The starting design is a 64-residue minibinder for an amino acid-binding protein from Oscillospiraceae. It lays two helices and a strand against the target. All structures and outcomes here come from computation, not measurement.

Target: MTVTQLSIFVENQPGRLAAVTRTLGEAGVDIQALSIADTSEFGVLRLIVNATDLAAQVLRDAGYRVTLTKVLAVSVGNTPGGLAKALTALGEEVMVEYCYAFIGRDPRSAYVILRVDDNAKAEALLRPAGFAVLGADDIF

Starting design: DKSANDTFLDSFSKVAKEFGENVDVLYAEVNGRTYVATSSSKEDDESYKKKFIELLKSVVEQYQ

Backbone model:
């Protein structure tokens, strides 16, 4: 079970990131999670949103380069060391390319977004270790 | 004082740095909702931090 991440390529210039959030907000799209990976020339803005297809459409219509990626949303709760335990469960079987966090609608709900090389394998390791792997309907 | 969210985000930053990236986490609460922004960079650059702060501010301004 996966959620869909938007990846938006944004020039490293003032106001470019604000333009993305304005475009999404004007279309009624809510943002749940954000991550920035940066280079000297551009940034990659990674978003989890409540209306992925609409968000991709409005951003592409506005001229942004947008890709979609299937990622895992893992509930770690407020258990101490929950992220570290989840990564330990993956061990060397699954490569984690990156991760980031967000807080759900319930302010006590904490999630980690994981980009991995094998989503099905990662899920099969995480669930027996006691971690819930969630879909879009679970986190919105 | 320190919420479970603050504790989680502090722990996340420490663990994520073990993956060899400079990881920053900022958040803002808007109308009872917490928006979390995570950034990662291979370089420690003040201009990158400014862009990260501008992103979080734009989310606050757009979604309040």
């Amino acid at each position: 079970m996966t959620v869909t991440q938007l990846s938006i390529f944004v020039e490293n210039q003032p106001g470019r990131l604000a333009a993305v959030t304005r475009t999404l907000g004007e279309a009624g799209v809510d943002i749940q999670a954000l991550s920035i990976a940066d280079t000297s020339e551009f940034g990659v803005l990674r978003l989890i949103v409540n209306a992925t297809d609409l968000a991709a459409q409005v951003l592409r219509d506005a001229g942004y380069r947008v890709t979609l990626t299937k990622v895992l949303a893992v509930s770690v709760g407020n258990t101490p060391g929950g992220l570290a335990k989840a990564l330990t469960a993956l061990g060397e079987e699954v490569m984690v390319e990156y991760c980031y966090a967000f807080i759900g609608r319930d302010p006590r709900s904490a999630y980690v977004i994981l980009r991995v090389d094998d989503n099905a394998k990662a899920e099969a390791l995480l669930r027996p270790a006691g971690f819930a792997v969630l879909g879009a309907d679970d986190i919105f | 004082d320190k919420s479970a969210n603050d504790t989680f985000l502090d722990s996340f930053s420490k663990v994520a740095k073990e993956f060899g990236e400079n990881v920053d986490v900022l958040y803002a609460e808007v109308n009872g909702r917490t928006y979390v922004a995570t950034s990662s960079s291979k370089e420690d650059d003040e201009s990158y931090k400014k862009k990260f702060i501008e992103l979080l501010k734009s989310v606050v301004e757009q979604y309040q």

The binder's first helix rests on a hydrophobic patch around target Leu83, Ala101 and Ile103. Its second strand pairs with the target's backbone at Ile36, and its second helix crosses target Leu17, Leu34 and Leu45. Edited residues are always the binder's, and the residues they touch are the target's. Only trials that beat the running best are carried forward.

Q: Phe19 touches Leu87 and Val96, Ser40 pairs with Ile36, Ser58 hydrogen-bonds to Thr21, and Tyr63 bonds to the Gly25 and Val29 backbones. What's the predicted verdict on F19R/S40A/S58A/Y63L?

A: Unfavorable: weaker binding. The binder has no reliable placement, so its contacts cannot be read. Losing the hydroxyls at 58 and 63 may contribute.

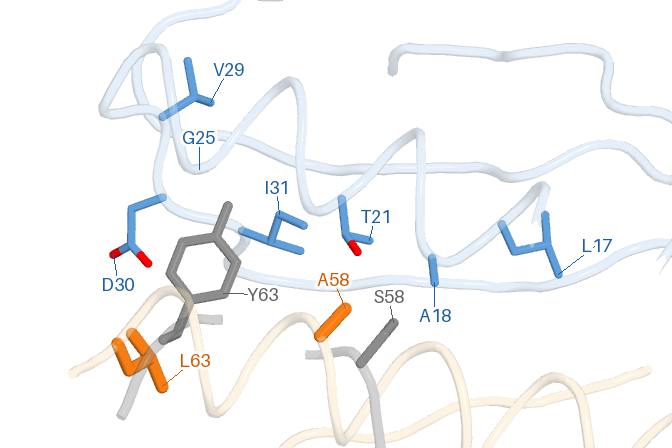
Y63L and S58A near target Thr21, Gly25 and Val29, with old side chains gray, new ones orange and target residues blue. These views use one predicted model apiece and draw its polar contacts as dashes; the discussion ignores those that don't recur across predictions.

Q: Ala16 grazes Cys99. Would A16G improve on the running best?

A: No, the predicted change is lateral. Gly16 makes no lasting contact, suggesting that the methyl group contributes little.

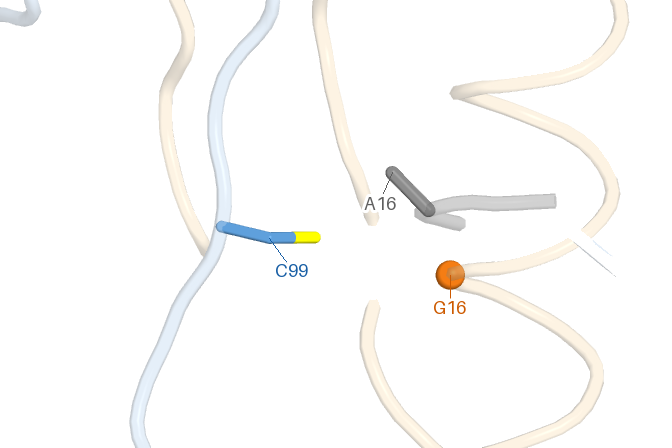
A16G beside target Cys99.

Q: Phe8 nestles among Val76, Ala101, Ile103, Ala110 and Val112. Is predicted binding preserved, improved or reduced following F8W?

A: Preserved. Trp8 keeps those contacts, reaches Asn78 and Thr79, and hydrogen-bonds to the Gly77 backbone. The pocket apparently accepts a larger ring without rewarding it.

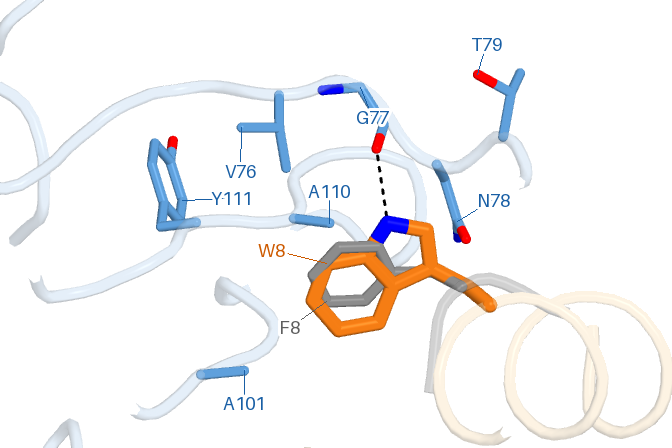
F8W among target Val76, Gly77, Asn78 and Ala110.

Q: Phe19 leans on Leu87 and Val96. Could you tell me whether F19Y improves affinity?

A: Yes, predicted affinity improves, and this becomes the running best. Tyr19 touches the same residues, so the contacts leave the gain unexplained.

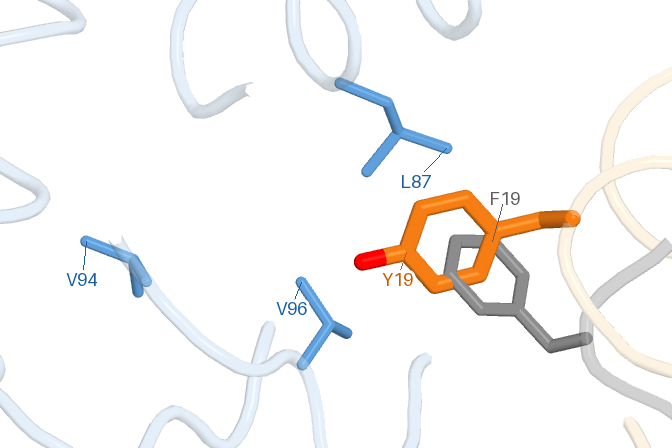
F19Y beside target Leu87 and Val96.

Q: Thr34 touches Ile103 and bonds to its backbone, Ala37 meets Ser35, and Phe52 covers Leu34. What's the verdict on T34V/A37V/F52G?

A: Favorable: much stronger predicted binding, and all three carry forward. Val34 stays against Ile103 without the backbone bond, Val37 takes over Leu34, and Gly52 only brushes Ile36. Valine suits strands, and removing the ring may let the helix settle closer, but no edit is tested alone.

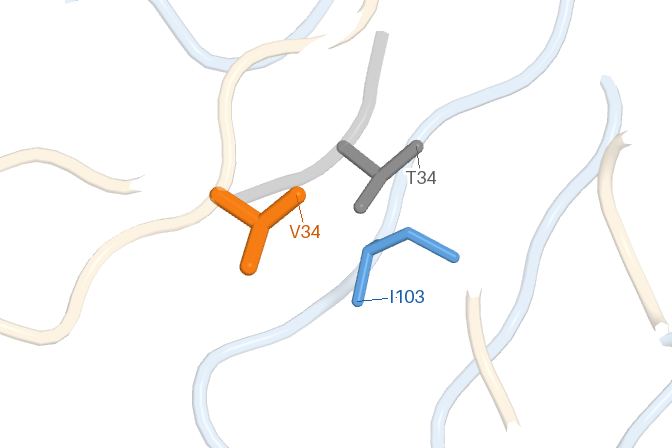
T34V beside target Ile103.

Q: Lys51 hydrogen-bonds to Asn12, touches Ile36 and forms a salt bridge with Asp38. Would swapping in K51L improve the running best?

A: No, it is a lateral move in the model. Leu51 still lies against Ile36 and Asp38 but loses the polar bonds, which therefore seem dispensable.

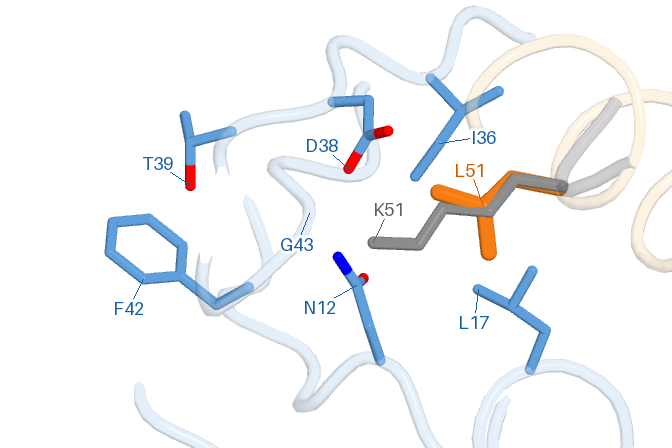
K51L near target Asn12, Ile36 and Asp38.

Q: Val37 touches Leu34, Ser40 pairs with the Ile36 and Asp38 backbones, and Ser47 hydrogen-bonds to Asp38. Does V37L/S40L/S47V preserve, improve or reduce predicted binding?

A: It reduces it sharply. Leu37 adds Ser35, and Leu40 keeps the pairing and adds Ala37. However, Val47 cannot hydrogen-bond through its side chain, and binder Tyr48 also loses its backbone bond to target Asp38. A looser hold on that aspartate is a plausible cause.

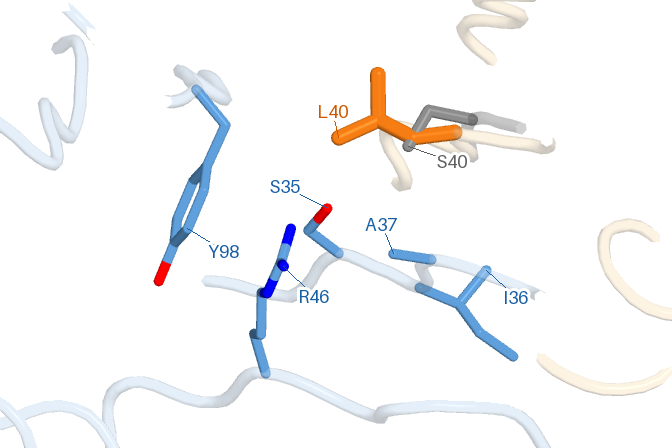
S40L near target Ser35, Ile36 and Ala37.

Q: Asn5 touches Ile103, Phe8 fills the pocket by Val76 and Ala110, and Leu55 meets Leu34, Ile36 and Leu45. Does N5E/F8V/L55I improve affinity?

A: No, predicted affinity drops. Glu5 only skims Ile103, Val8 hardly reaches Ala110, and Ile55 trades Ile36 for Leu17 and Thr21. The vacated aromatic pocket is the likeliest cost.

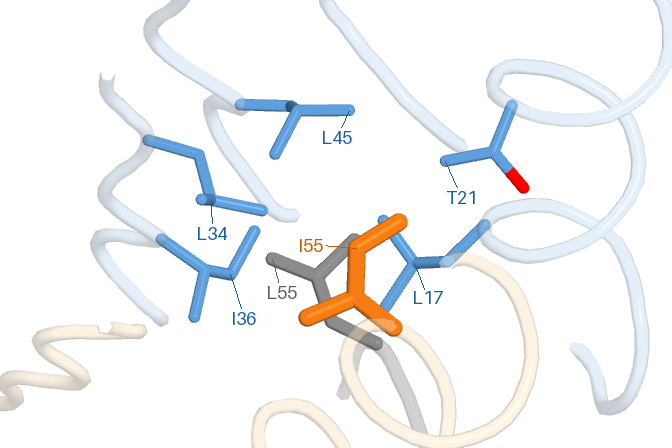
L55I among target Leu17, Thr21, Leu34, Ile36 and Leu45.

Q: Val34 rests against Ile103. What's the predicted verdict on V34P?

A: Indifferent: no real change. Pro34 keeps Ile103 and adds Arg105. Proline has no backbone NH to donate, so a compact nonpolar contact seems sufficient here.

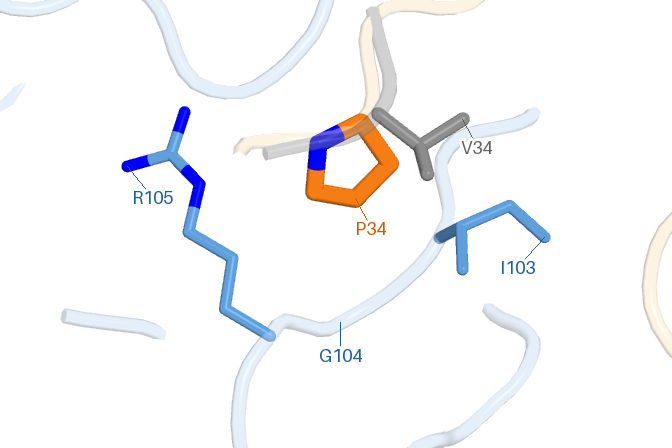
V34P beside target Ile103 and Arg105.

Q: Tyr19 now touches Leu87. Would the Y19R variant be an improvement on the running best?

A: No, predicted binding stays level. Arg19 leaves Leu87 for Val96 and hydrogen-bonds to its backbone, perhaps an even exchange.

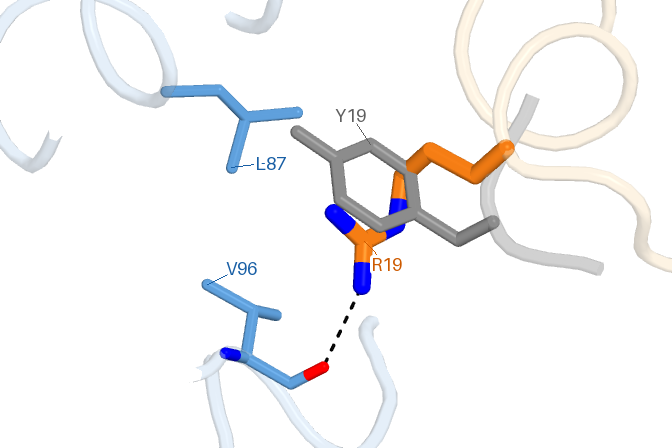
Y19R near target Leu87 and Val96.

Q: Ser47 bonds to Asp38, Gly52 brushes Ile36, and Leu55 sits among Leu34, Ile36 and Leu45. Is binding preserved, improved or reduced following S47T/G52I/L55K?

A: Greatly reduced in the prediction, with no dependable pose to inspect. Lys55 would bring a charge into a hydrophobic patch, and Ile52 would add bulk where the helix may need room. Either could contribute.

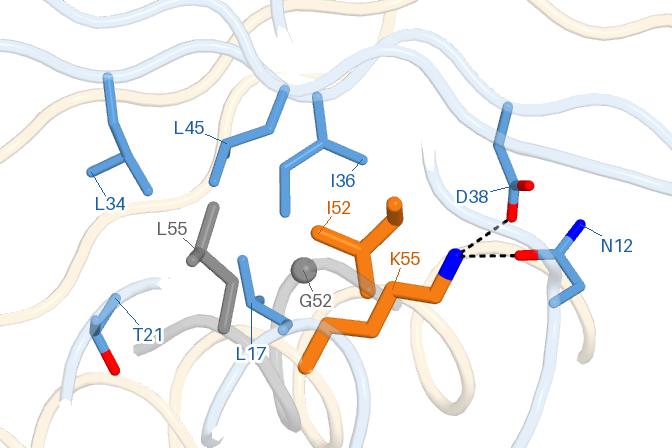
L55K and G52I near target Leu34, Ile36 and Leu45.

Q: Ser11 grazes Gly81, and Ser41 grazes Asp38. Phe12 contacts Leu83, Cys99, Tyr100, Ala101 and Val112, while Tyr63 touches Gly25 and Ile31 and bonds to the Val29 backbone. Can you say whether S11I/F12L/S41H/Y63F improves affinity?

A: No, predicted affinity drops steeply. Ile11 gains Pro80 and His41 presses on Asp38, but Leu12 no longer reaches Cys99 or Val112, and Phe63 lacks the hydroxyl for Val29. An underfilled pocket and the missing bond probably outweigh the gains.

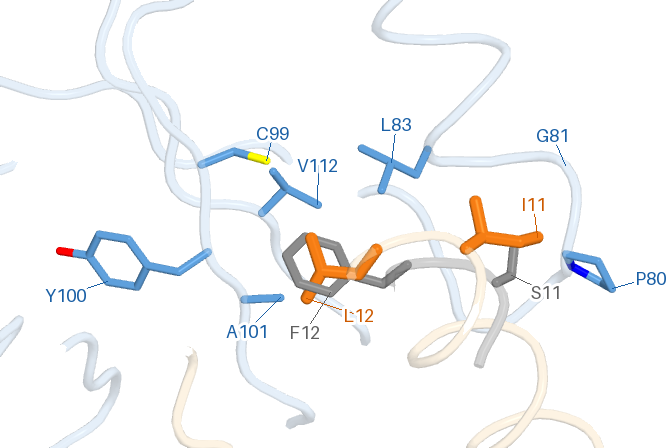
F12L and S11I near target Pro80, Leu83, Cys99 and Val112.

Q: Lys51 bonds to Asn12 and Asp38, Val59 skims Thr21 and Leu34, and Gln62 lies along Thr21, Arg22 and Gly25. What's the verdict on K51D/V59I/Q62N?

A: Unfavorable: weaker predicted binding. Ile59 makes firmer contact, while Asn62 keeps only Arg22. Asp51 forms a salt bridge with Arg16 but sits near target Asp38, which loses its bonds to binder Ser47 and Tyr48. Since leucine is tolerated at 51, repulsion is a likelier problem than the missing lysine.

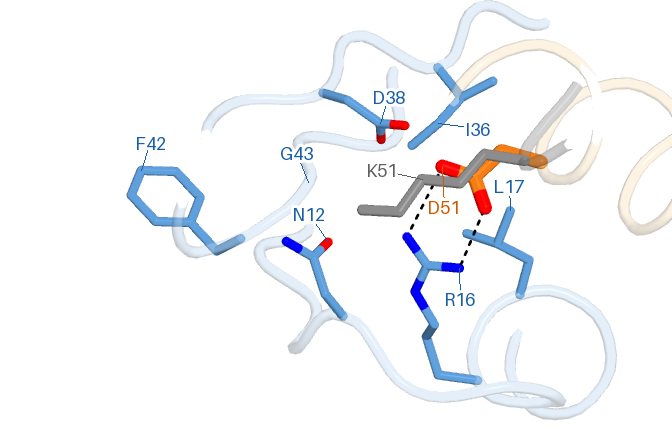
K51D near target Asn12, Arg16 and Asp38.

Q: Ala4 has no stable contact, Val15 touches Leu83 and Ala84, Ser40 pairs with Ile36 and Asp38, and Glu43 grazes the target's Ser40. Would A4R/V15T/S40V/E43K improve on the running best?

A: Yes, a predicted improvement, and all four are kept. Arg4 reaches Asn78, though it nears the like-charged Arg108. Thr15 holds the same contacts, and Val40 keeps the pairing while adding Ala37. Lys43 takes over from binder Lys51 in the salt bridge to target Asp38. Replacing an acid with a base there may help, though the edits share the credit.

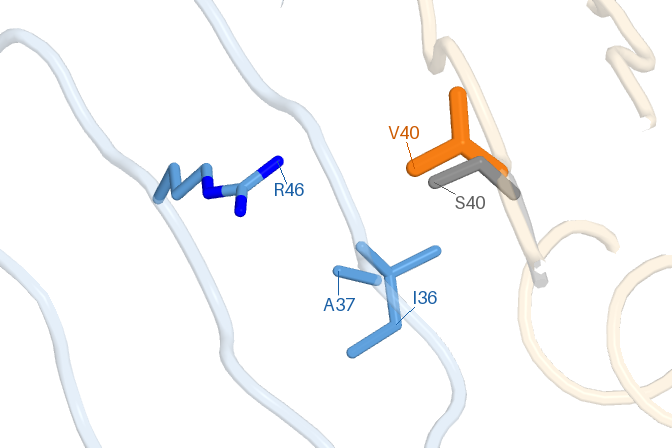
S40V near target Ile36 and Ala37.

Q: Ala16 skims Leu83 and Cys99, and Glu21 skims Glu97. Thr38 makes backbone bonds with Leu34, Ser35 and Ile36 and touches Tyr100, while Gln62 spans Thr21, Arg22 and Gly25. Does A16G/E21M/T38L/Q62T preserve, improve or reduce predicted binding?

A: It reduces it. Gly16 and Met21 have no lasting contacts, Leu38 loses the Leu34 pairing, and Thr62 keeps only Thr21, now with a hydrogen bond. A16G alone was neutral earlier, so the losses at 38 and 62 are the stronger suspects.

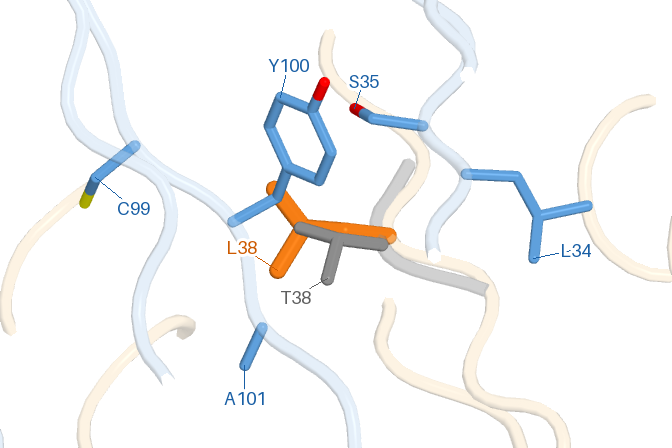
T38L near target Leu34, Ser35 and Tyr100.

Q: Thr38 pairs with the target's strand and rests against Tyr100. Could you tell me whether T38H improves affinity?

A: No, modelled affinity drops. His38 keeps the pairing and adds a bond to the Ala101 backbone, but binder Val36 loses target Ala101 and Phe102. The larger side chain appears to displace its neighbor.

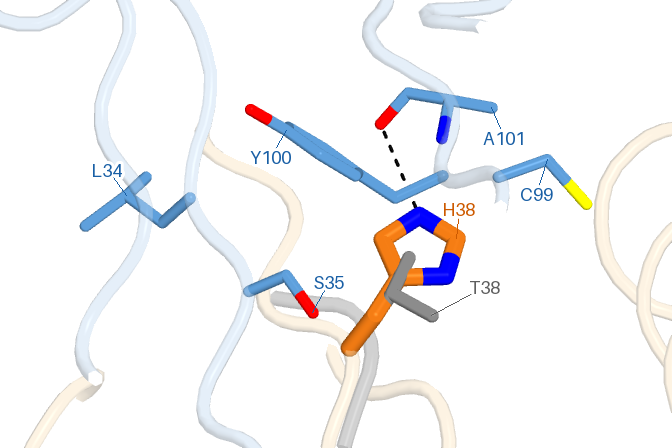
T38H near target Ser35, Tyr100 and Ala101.

Q: Tyr19 touches Leu87, while Asp24 and Ile53 have no regular target contact. What's the predicted verdict on Y19R/D24V/I53E?

A: Indifferent: no real change. Arg19 again bonds to the Val96 backbone. Val24 and Glu53 stay clear of the target, which probably explains their tolerance.

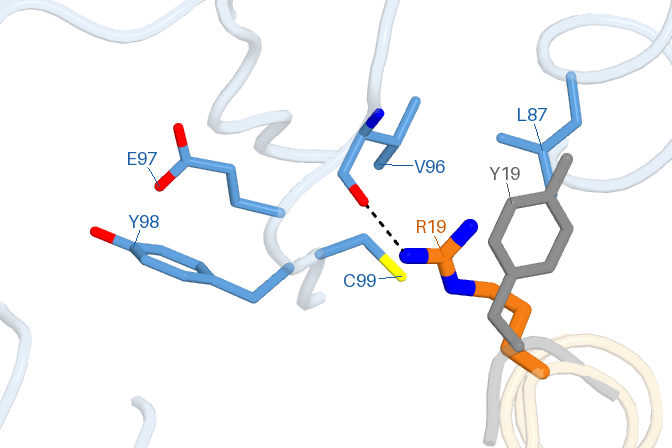
Y19R near target Leu87, Val96 and Glu97.

Q: Phe8 sits against Val76, Asn78, Thr79, Ala101, Ile103 and Ala110. Glu54 touches Leu17 and bonds to the Gly15 backbone, and Ser58 touches Ala18 and bonds to Thr21. Would swapping in F8L/E54W/S58R improve the running best?

A: No, it is a large predicted setback. Leu8 touches only the loop from Asn78 to Pro80, Trp54 just grazes Pro14, and Arg58 keeps its neighbors but loses the Thr21 bond. Emptying the pocket while giving up hydrogen bonds along the second helix probably accounts for it.

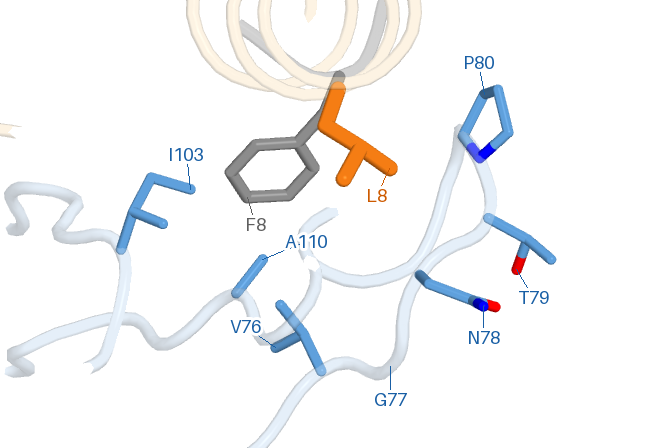
F8L near target Val76, Asn78, Pro80 and Ile103.

The best design overall carries A4R/V15T/F19Y/T34V/A37V/S40V/E43K/F52G. It is predicted to bind far better than the start, with a confidently modelled interface.

Final design: DKSRNDTFLDSFSKTAKEYGENVDVLYAEVNGRVYVVTSVSKKDDESYKKKGIELLKSVVEQYQ

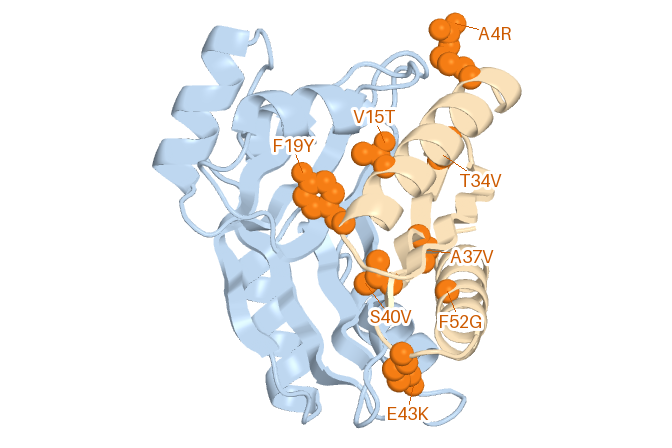
The final complex, with the target pale blue, the binder pale orange and the side chains that differ from the start as orange spheres.

For this target, the predictions favor aromatic side chains in the hydrophobic patch around its Leu83, Ala101 and Ile103: phenylalanine or tryptophan at binder position 8 and phenylalanine at 12. Nearby, position 19 does better with tyrosine than phenylalanine and also accepts arginine. The binder's strand should pair with target Leu34 through Asp38, keeping threonine at 38. Valines at 34, 37 and 40 and glycine at 52 all feature in the best design, though only as parts of combined edits.

Around target Asp38, the predictions favor a hydrogen-bonding serine at binder position 47 and a nearby lysine, with no acid at 51. The second helix does best with hydrophobic Leu55, flanked by binder Glu54, Ser58 and Tyr63 for hydrogen bonds and Gln62 for reach. Avoid bulky histidine at 38. On the weaker evidence of combined edits, also avoid smaller side chains at 8, 12 or 62, bulk at 52 and a charge at 55.